The target is a DUF2383 domain-containing protein from Burkholderiales.

Target sequence: MLQHREIKKRFARIEREIEEAEIGCRSDATLPQQLKDCVMRWKRNSDEMKSLLDTENFARVAEYVDNMEQIGEQAETALRANVGVDDNLRRSVVHAHSELSYLKKKLH

Starting nanobody, numbered sequentially along the chain: QVQLVESGGGLAQAGGSLRLSCAASGRIYSVVLMAWFRQPPGKEREFVAAGNFSSGRTYYADSVKGRFTISRDNAKNTVYLQMNSLKPEDTAVYYCAASLGIFVEREKSYDYWGQGTQVTVSS

Predicted structure:
Amino acid sequence: MLQHREIKKRFARIEREIEEAEIGCRSDATLPQQLKDCVMRWKRNSDEMKSLLDTENFARVAEYVDNMEQIGEQAETALRANVGVDDNLRRSVVHAHSELSYLKKKLH
Amino acid sequence: QVQLVESGGGLAQAGGSLRLSCAASGRIYSVVLMAWFRQPPGKEREFVAAGNFSSGRTYYADSVKGRFTISRDNAKNTVYLQMNSLKPEDTAVYYCAASLGIFVEREKSYDYWGQGTQVTVSS
Repeated sequence: MLQHREIKKRFARIEREIEEAEIGCRSDATLPQQLKDCVMRWKRNSDEMKSLLDTENFARVAEYVDNMEQIGEQAETALRANVGVDDNLRRSVVHAHSELSYLKKKLH
Repeated sequence: QVQLVESGGGLAQAGGSLRLSCAASGRIYSVVLMAWFRQPPGKEREFVAAGNFSSGRTYYADSVKGRFTISRDNAKNTVYLQMNSLKPEDTAVYYCAASLGIFVEREKSYDYWGQGTQVTVSS
């Protein structure tokens, strides 16, 4: 069982990677729409989870992690289908998804 | 963009039933949480029901639990609200909404809205 402090720390890392991915998506209008939609959904879910964690509300953390991990799977599918995606954006997506997968395993 | 169009509203007798439909178009794969809100005459818009159609979870306001059912036809990209045992208090404009997130009952968390369909329940 992860402590709340560790959940907050790992989520802060995930939040930063999602922010980098969002910046990458804004910089390149030619990216696959599936990838852009995944990053947009990740950002909204990240913001919602942050607002819960900022008020010490951990009740829905597992639900958000499950939802965001599924978005990560869809984003990686889009990456596999498109070899032209910038390396920095690819790395941010893979890192965020990896951290979400870790949290998912530890919260179940 | 996601566009939402409601239909199926109208007049019903108390104790009757109606089925509302919300047809979604556009980038519909970008949203997994869809909901119904309603605005009774002279009152603020209030949450009715929602579904997270990725996880299968559904949510209902206490005032409609057991009477209303939310569902989705993925093939038609259409969300339904089955309203049974209607009461005059159910009279309202009903709105379909969709969210990029999973906050369920908070109106401002919904990104896309339909224009509404009137439901009137006579006593």

All structures and binding effects described here were computed, not measured.

## Mutant 1: positions 102, 103 and 109

The first mutant combined I102->V, F103->W and S109->D in the nanobody's CDR3. I102 had packed against target E63, Y64 and N67, and F103 against target E48 and L52. Backbone hydrogen bonds linked I102 to target E48 and R60, F103 to E48, and S109 to target R44.

The mutant was predicted to bind far more weakly than the starting baseline. No reliable pose emerged, and no single swap could be blamed.

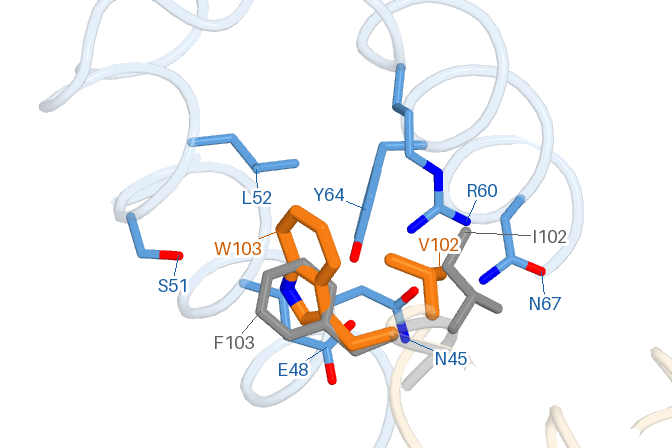
I102->V and F103->W overlaid on the baseline pose near target E48, L52 and Y64, with old side chains gray, new ones orange and target residues blue. Only one of the repeated predictions is pictured each time, with dashes for its possible hydrogen bonds; the description keeps to bonds found in a majority of the models.

## Mutant 2: position 101

G101->Y replaced a CDR3 glycine that only grazed target R44, N45 and E48. Predicted affinity decreased sharply, and the model could not place the binder with confidence. Glycine has no side chain, so its light contact may have concealed a space too tight for a ring.

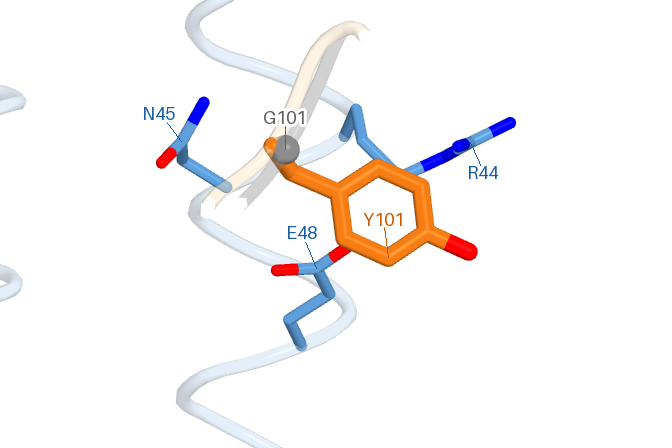
G101->Y overlaid on the baseline pose beside target R44, N45 and E48.

## Mutant 3: positions 27, 101 and 103

R27->K, in CDR1, accompanied G101->L and F103->E. R27 had packed against target Q33 and formed a salt bridge with target D37, while the other two lay by target E48.

The combination was expected to hurt greatly and gave no dependable pose. Crowding at 101 or repulsion between the new glutamate and target E48 could have contributed.

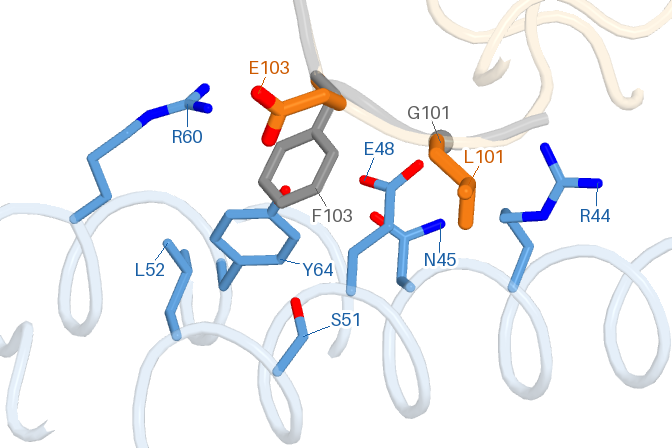
F103->E and G101->L overlaid on the baseline pose near target R44, E48 and L52.

## Mutant 4: positions 102, 103 and 111

I102->D and F103->H replaced two hydrophobic packing residues, and D111->E lengthened the CDR3 side chain that formed a salt bridge with target R44.

This mutant was far inferior by the score, with an uncertain pose. An aspartate near target E48 and E63 may have been repelled, though that swap was not isolated.

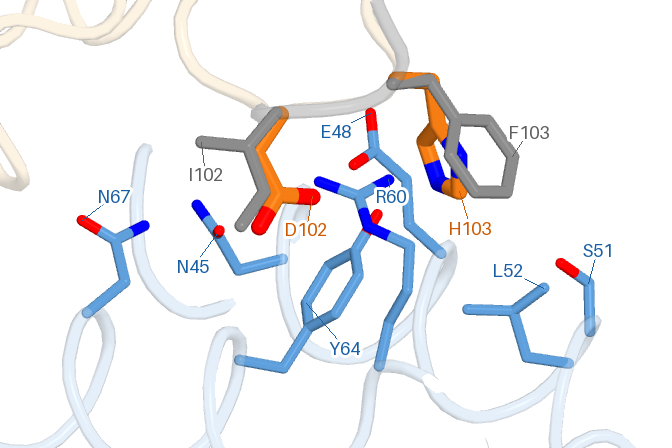
I102->D and F103->H overlaid on the baseline pose near target E48, R60 and Y64.

## Mutant 5: position 102

I102->P changed the residue whose backbone bonded to target E48 and R60. Binding was predicted to be much weaker, and no convincing pose was found. Proline lacks a backbone NH and restricts the loop's shape, so it probably could not keep both bonds.

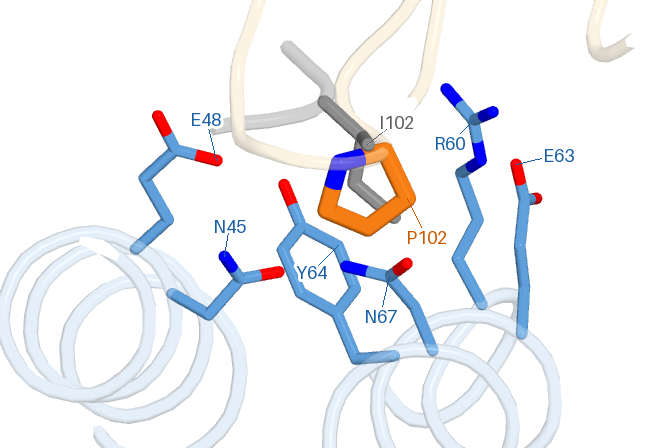
I102->P among target E48, R60, E63, Y64 and N67.

## Mutant 6: position 101

G101->A added one methyl group beside target R44, N45 and E48. Predicted affinity fell steeply, leaving no trustworthy pose. Such a cost for so small a change suggested either very little room or a backbone conformation that only glycine adopts easily.

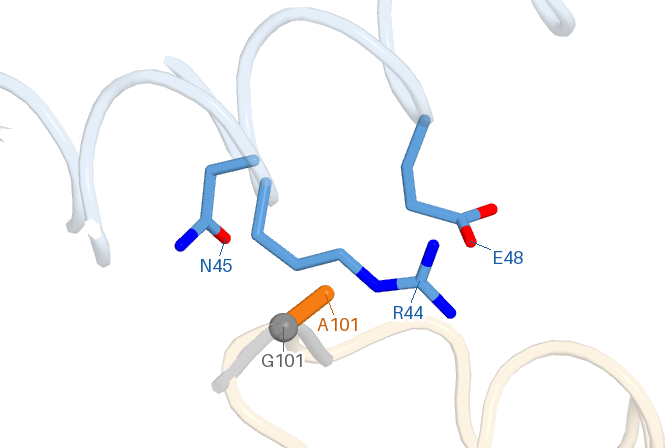
G101->A beside target R44, N45 and E48.

## Mutant 7: position 103

F103->R exchanged the ring resting on target E48 and L52 for a long, positive side chain. The mutant was predicted to bind more tightly and became the baseline.

R103 kept the backbone bond and packing with target E48 but gave up target L52. Its charge plausibly suited the nearby glutamate, although no salt bridge appeared.

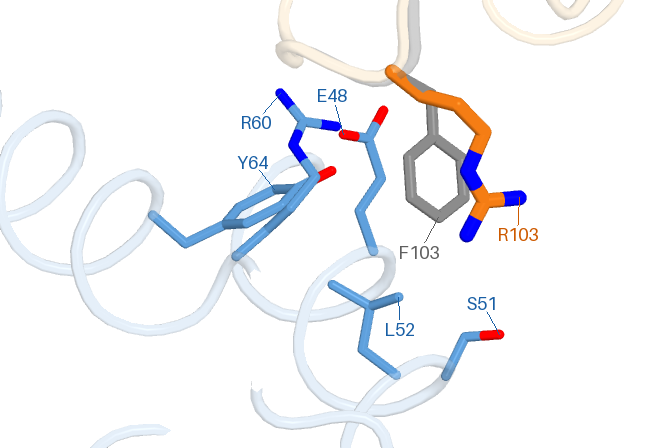
F103->R near target E48, S51 and L52.

## Mutant 8: position 30

S30->G removed a CDR1 side chain from a residue that packed against target D37 and bonded through its backbone to target R41. The swap was expected to hurt.

G30 kept the backbone bond, but the packing disappeared, as did the salt bridge from binder R27 to target D37. Added flexibility may have loosened the loop.

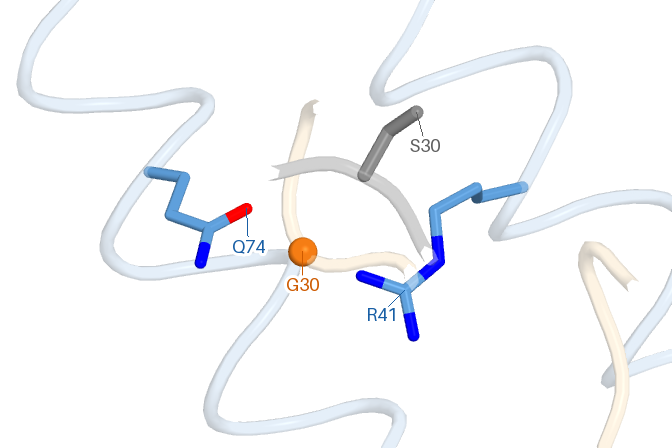
S30->G near target R41 and Q74, with the old binder overlaid on the new pose.

## Mutant 9: positions 59, 99 and 101

Y59->E, in CDR2, joined S99->N and G101->Y. Y59 had hydrogen-bonded to target E63, while S99 and G101 both brushed target R44 and E48.

Predicted affinity dropped far below the baseline, and the pose was unresolved. G101->Y had done similar damage alone, so little could be learned about the other swaps.

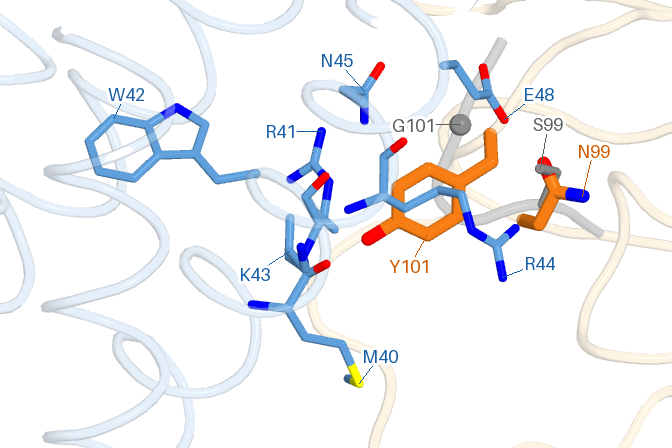
G101->Y and S99->N overlaid on the baseline pose near target R44, N45 and E48.

## Mutant 10: position 29

Y29->D altered a CDR1 residue with a hydrogen bond to target D37 and a backbone bond to target R41. Predicted binding was essentially unchanged, and the baseline kept Y29.

D29 lost both bonds and only skimmed target R41. The contacts did not explain why this cost so little.

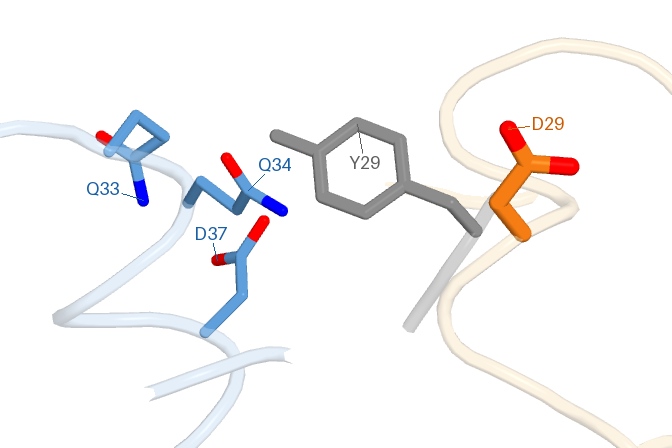
Y29->D near target Q33, Q34 and D37.

## Mutant 11: position 104

V104->Y enlarged a CDR3 residue that scarcely reached target R60. Predicted affinity increased, and the swap joined R103 in the baseline.

Y104 packed against target R60. Aromatic rings pair well with arginine's flat, charged end, which may explain the gain.

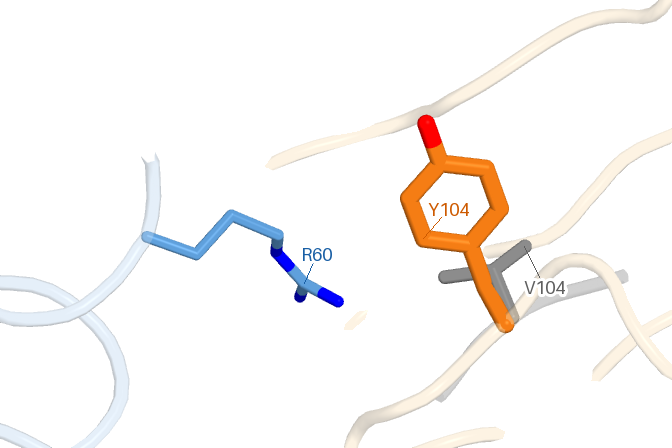
V104->Y beside target R60.

## Mutant 12: position 31

V31->I added a carbon to a CDR1 residue with no lasting target contact. The mutant was inferior by the score. I31 made no stable contact either, so any cause was probably indirect, perhaps a change in loop packing.

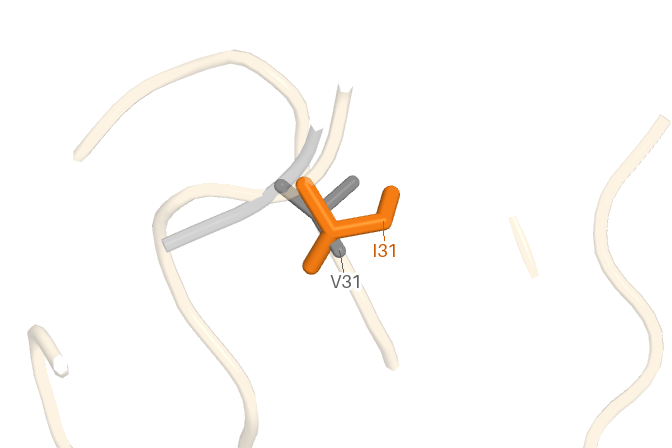
V31->I, with no target residue close enough to draw.

## Mutant 13: position 101

G101->S placed a small polar side chain by target R44, N45 and E48. The mutant was predicted to bind much more weakly.

S101 gained a hydrogen bond to target E48, but binder L100 lost its packing on target R44. The backbone bonds from binder I102 to target E48 and binder R103 to target Y64 also vanished. One new bond apparently came at the price of unsettling the loop.

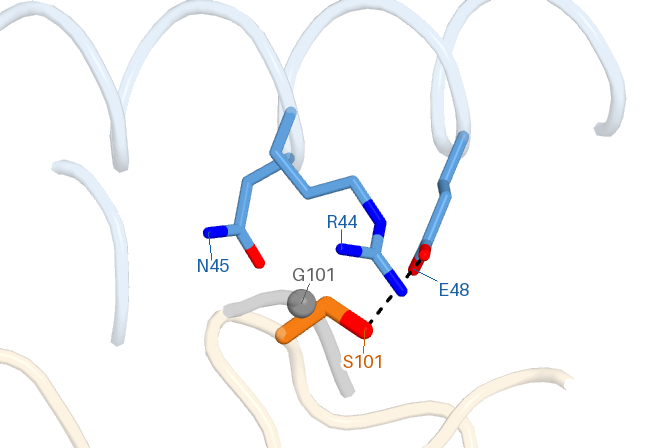
G101->S beside target R44, N45 and E48.

## Mutant 14: position 59

Y59->W replaced the tyrosine that hydrogen-bonded to target E63. The two designs were about level by the score, so Y59 stayed.

W59 made only glancing contact with target R60 and E63, and binder R57 came near the like-charged target R60. The tyrosine's bond thus seemed dispensable.

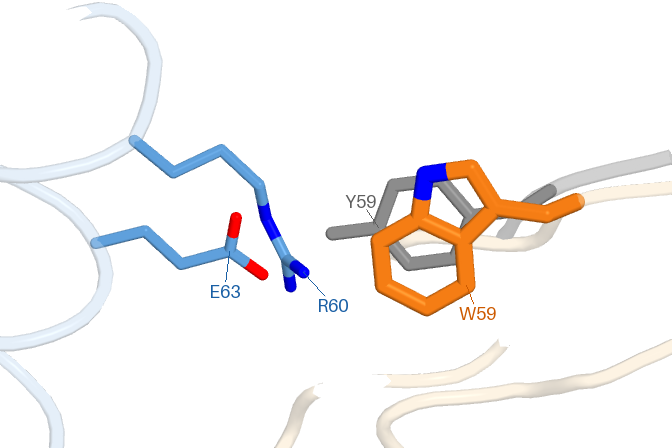
Y59->W near target R60 and E63.

## Mutant 15: positions 32, 54 and 102

V32->S, S54->N and I102->L touched all three CDRs. V32 had lain loosely against target R41 and N67, S54 had hydrogen-bonded to target Q70, and I102 had packed against target E63, Y64 and N67. Together the swaps were expected to help, and all three entered the baseline.

S32 hydrogen-bonded to target R41 and N67, N54 bonded to N67 and packed against Q70, and L102 kept the isoleucine's contacts. Binder S30 and L100 gained packing on target D37 and R41 respectively, while binder R103 lost its backbone bond to target Y64. The added polar bonds were a plausible cause, but no swap was tested alone.

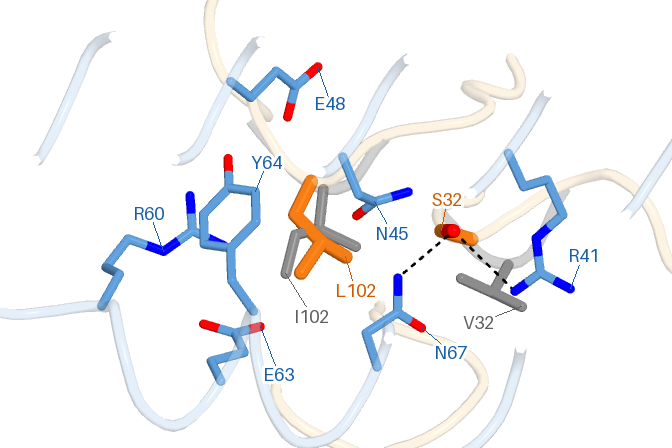
I102->L and V32->S near target R41, E63, Y64 and N67.

## Mutant 16: position 102

L102->Q made the side chain against target E63, Y64 and N67 polar. Predicted affinity decreased.

Q102 kept both backbone bonds and added a hydrogen bond to target N45, and binder R103 gained one to target S51. However, Q102 stopped packing on target E63, and binder R27 and Y29 lost contacts with target D37. The site appeared to prefer hydrophobic packing.

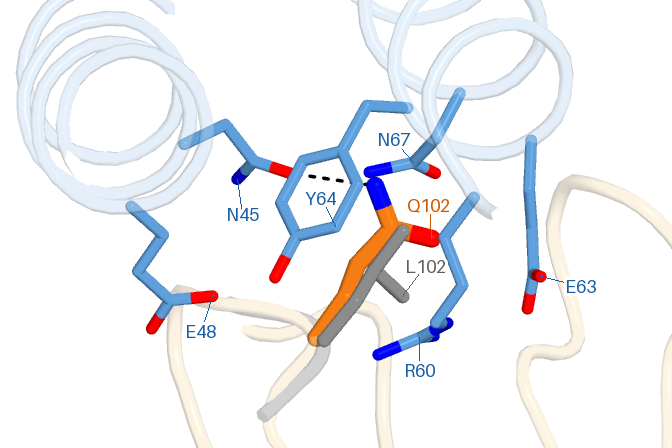
L102->Q among target N45, E48, E63, Y64 and N67.

## Mutant 17: positions 30, 32 and 103

S30->R and S32->R came with R103->K. S30 had packed against target D37, S32 had bonded to target R41 and N67, and R103 had rested on target E48.

The mutant was predicted to bind far more weakly and had no credible pose. Two bulky positive residues near target R41 may have caused crowding and repulsion, though the lysine's part was unknown.

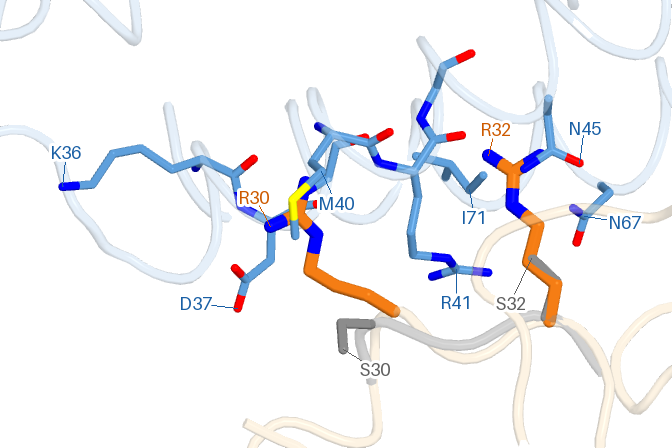
S32->R and S30->R overlaid on the baseline pose near target D37, R41 and N67.

## Mutant 18: position 101

G101->R put a long, positive side chain by target R44, N45 and E48. It proved far inferior by the score.

R101 packed against target R44 and E48 and formed a salt bridge with E48, but sat close to R44's like charge. Binder S32 lost both hydrogen bonds, and binder Y29 its packing on target D37. As with the other replacements here, losing glycine probably disturbed the fit.

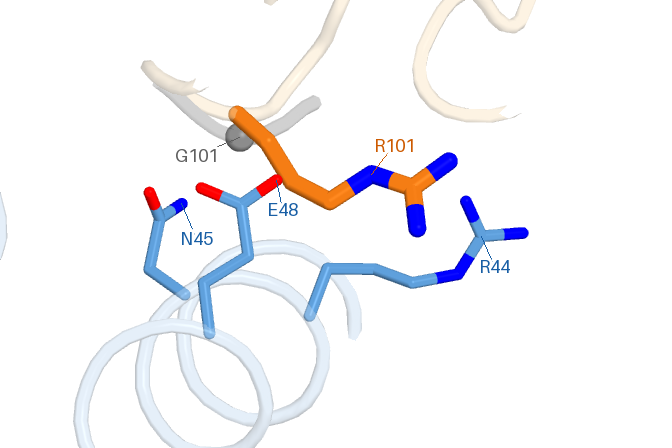
G101->R beside target R44, N45 and E48.

## What the target wants

The best design was mutant 15, carrying V32->S, S54->N, I102->L, F103->R and V104->Y. It was predicted to bind far more tightly than the start, with a confidently modelled interface.

Final sequence: QVQLVESGGGLAQAGGSLRLSCAASGRIYSVSLMAWFRQPPGKEREFVAAGNFNSGRTYYADSVKGRFTISRDNAKNTVYLQMNSLKPEDTAVYYCAASLGLRYEREKSYDYWGQGTQVTVSS

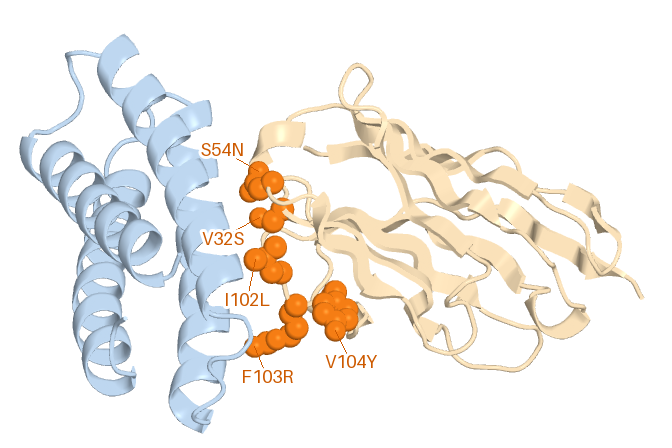
The final complex, with the target pale blue, the binder pale orange and side chains that differ from the start as orange spheres.

The predictions favored a CDR3 fitted closely to the target's helices, with backbone bonds to target R44, N45, E48 and R60. Binder L100 packed against target M40, R41 and R44, and binder D111 paired with R44, though neither was varied alone. The preferred binder residues were glycine at 101, leucine or isoleucine at 102, arginine at 103 by target E48, and tyrosine at 104 against target R60.

Around this core, the favored design had small polar binder residues at 30, 32 and 54, facing target D37, R41, N67 and Q70. Binder R27 and R57 formed salt bridges with target D37 and E63, while binder positions 29 and 59 each tolerated the swap tried alone there.

Above all, the predictions argued against replacing binder G101. They also disfavored proline or glutamine at 102, glycine at 30 and isoleucine at 31. A new hydrogen bond or salt bridge was not expected to help when it came with the loss of several existing contacts.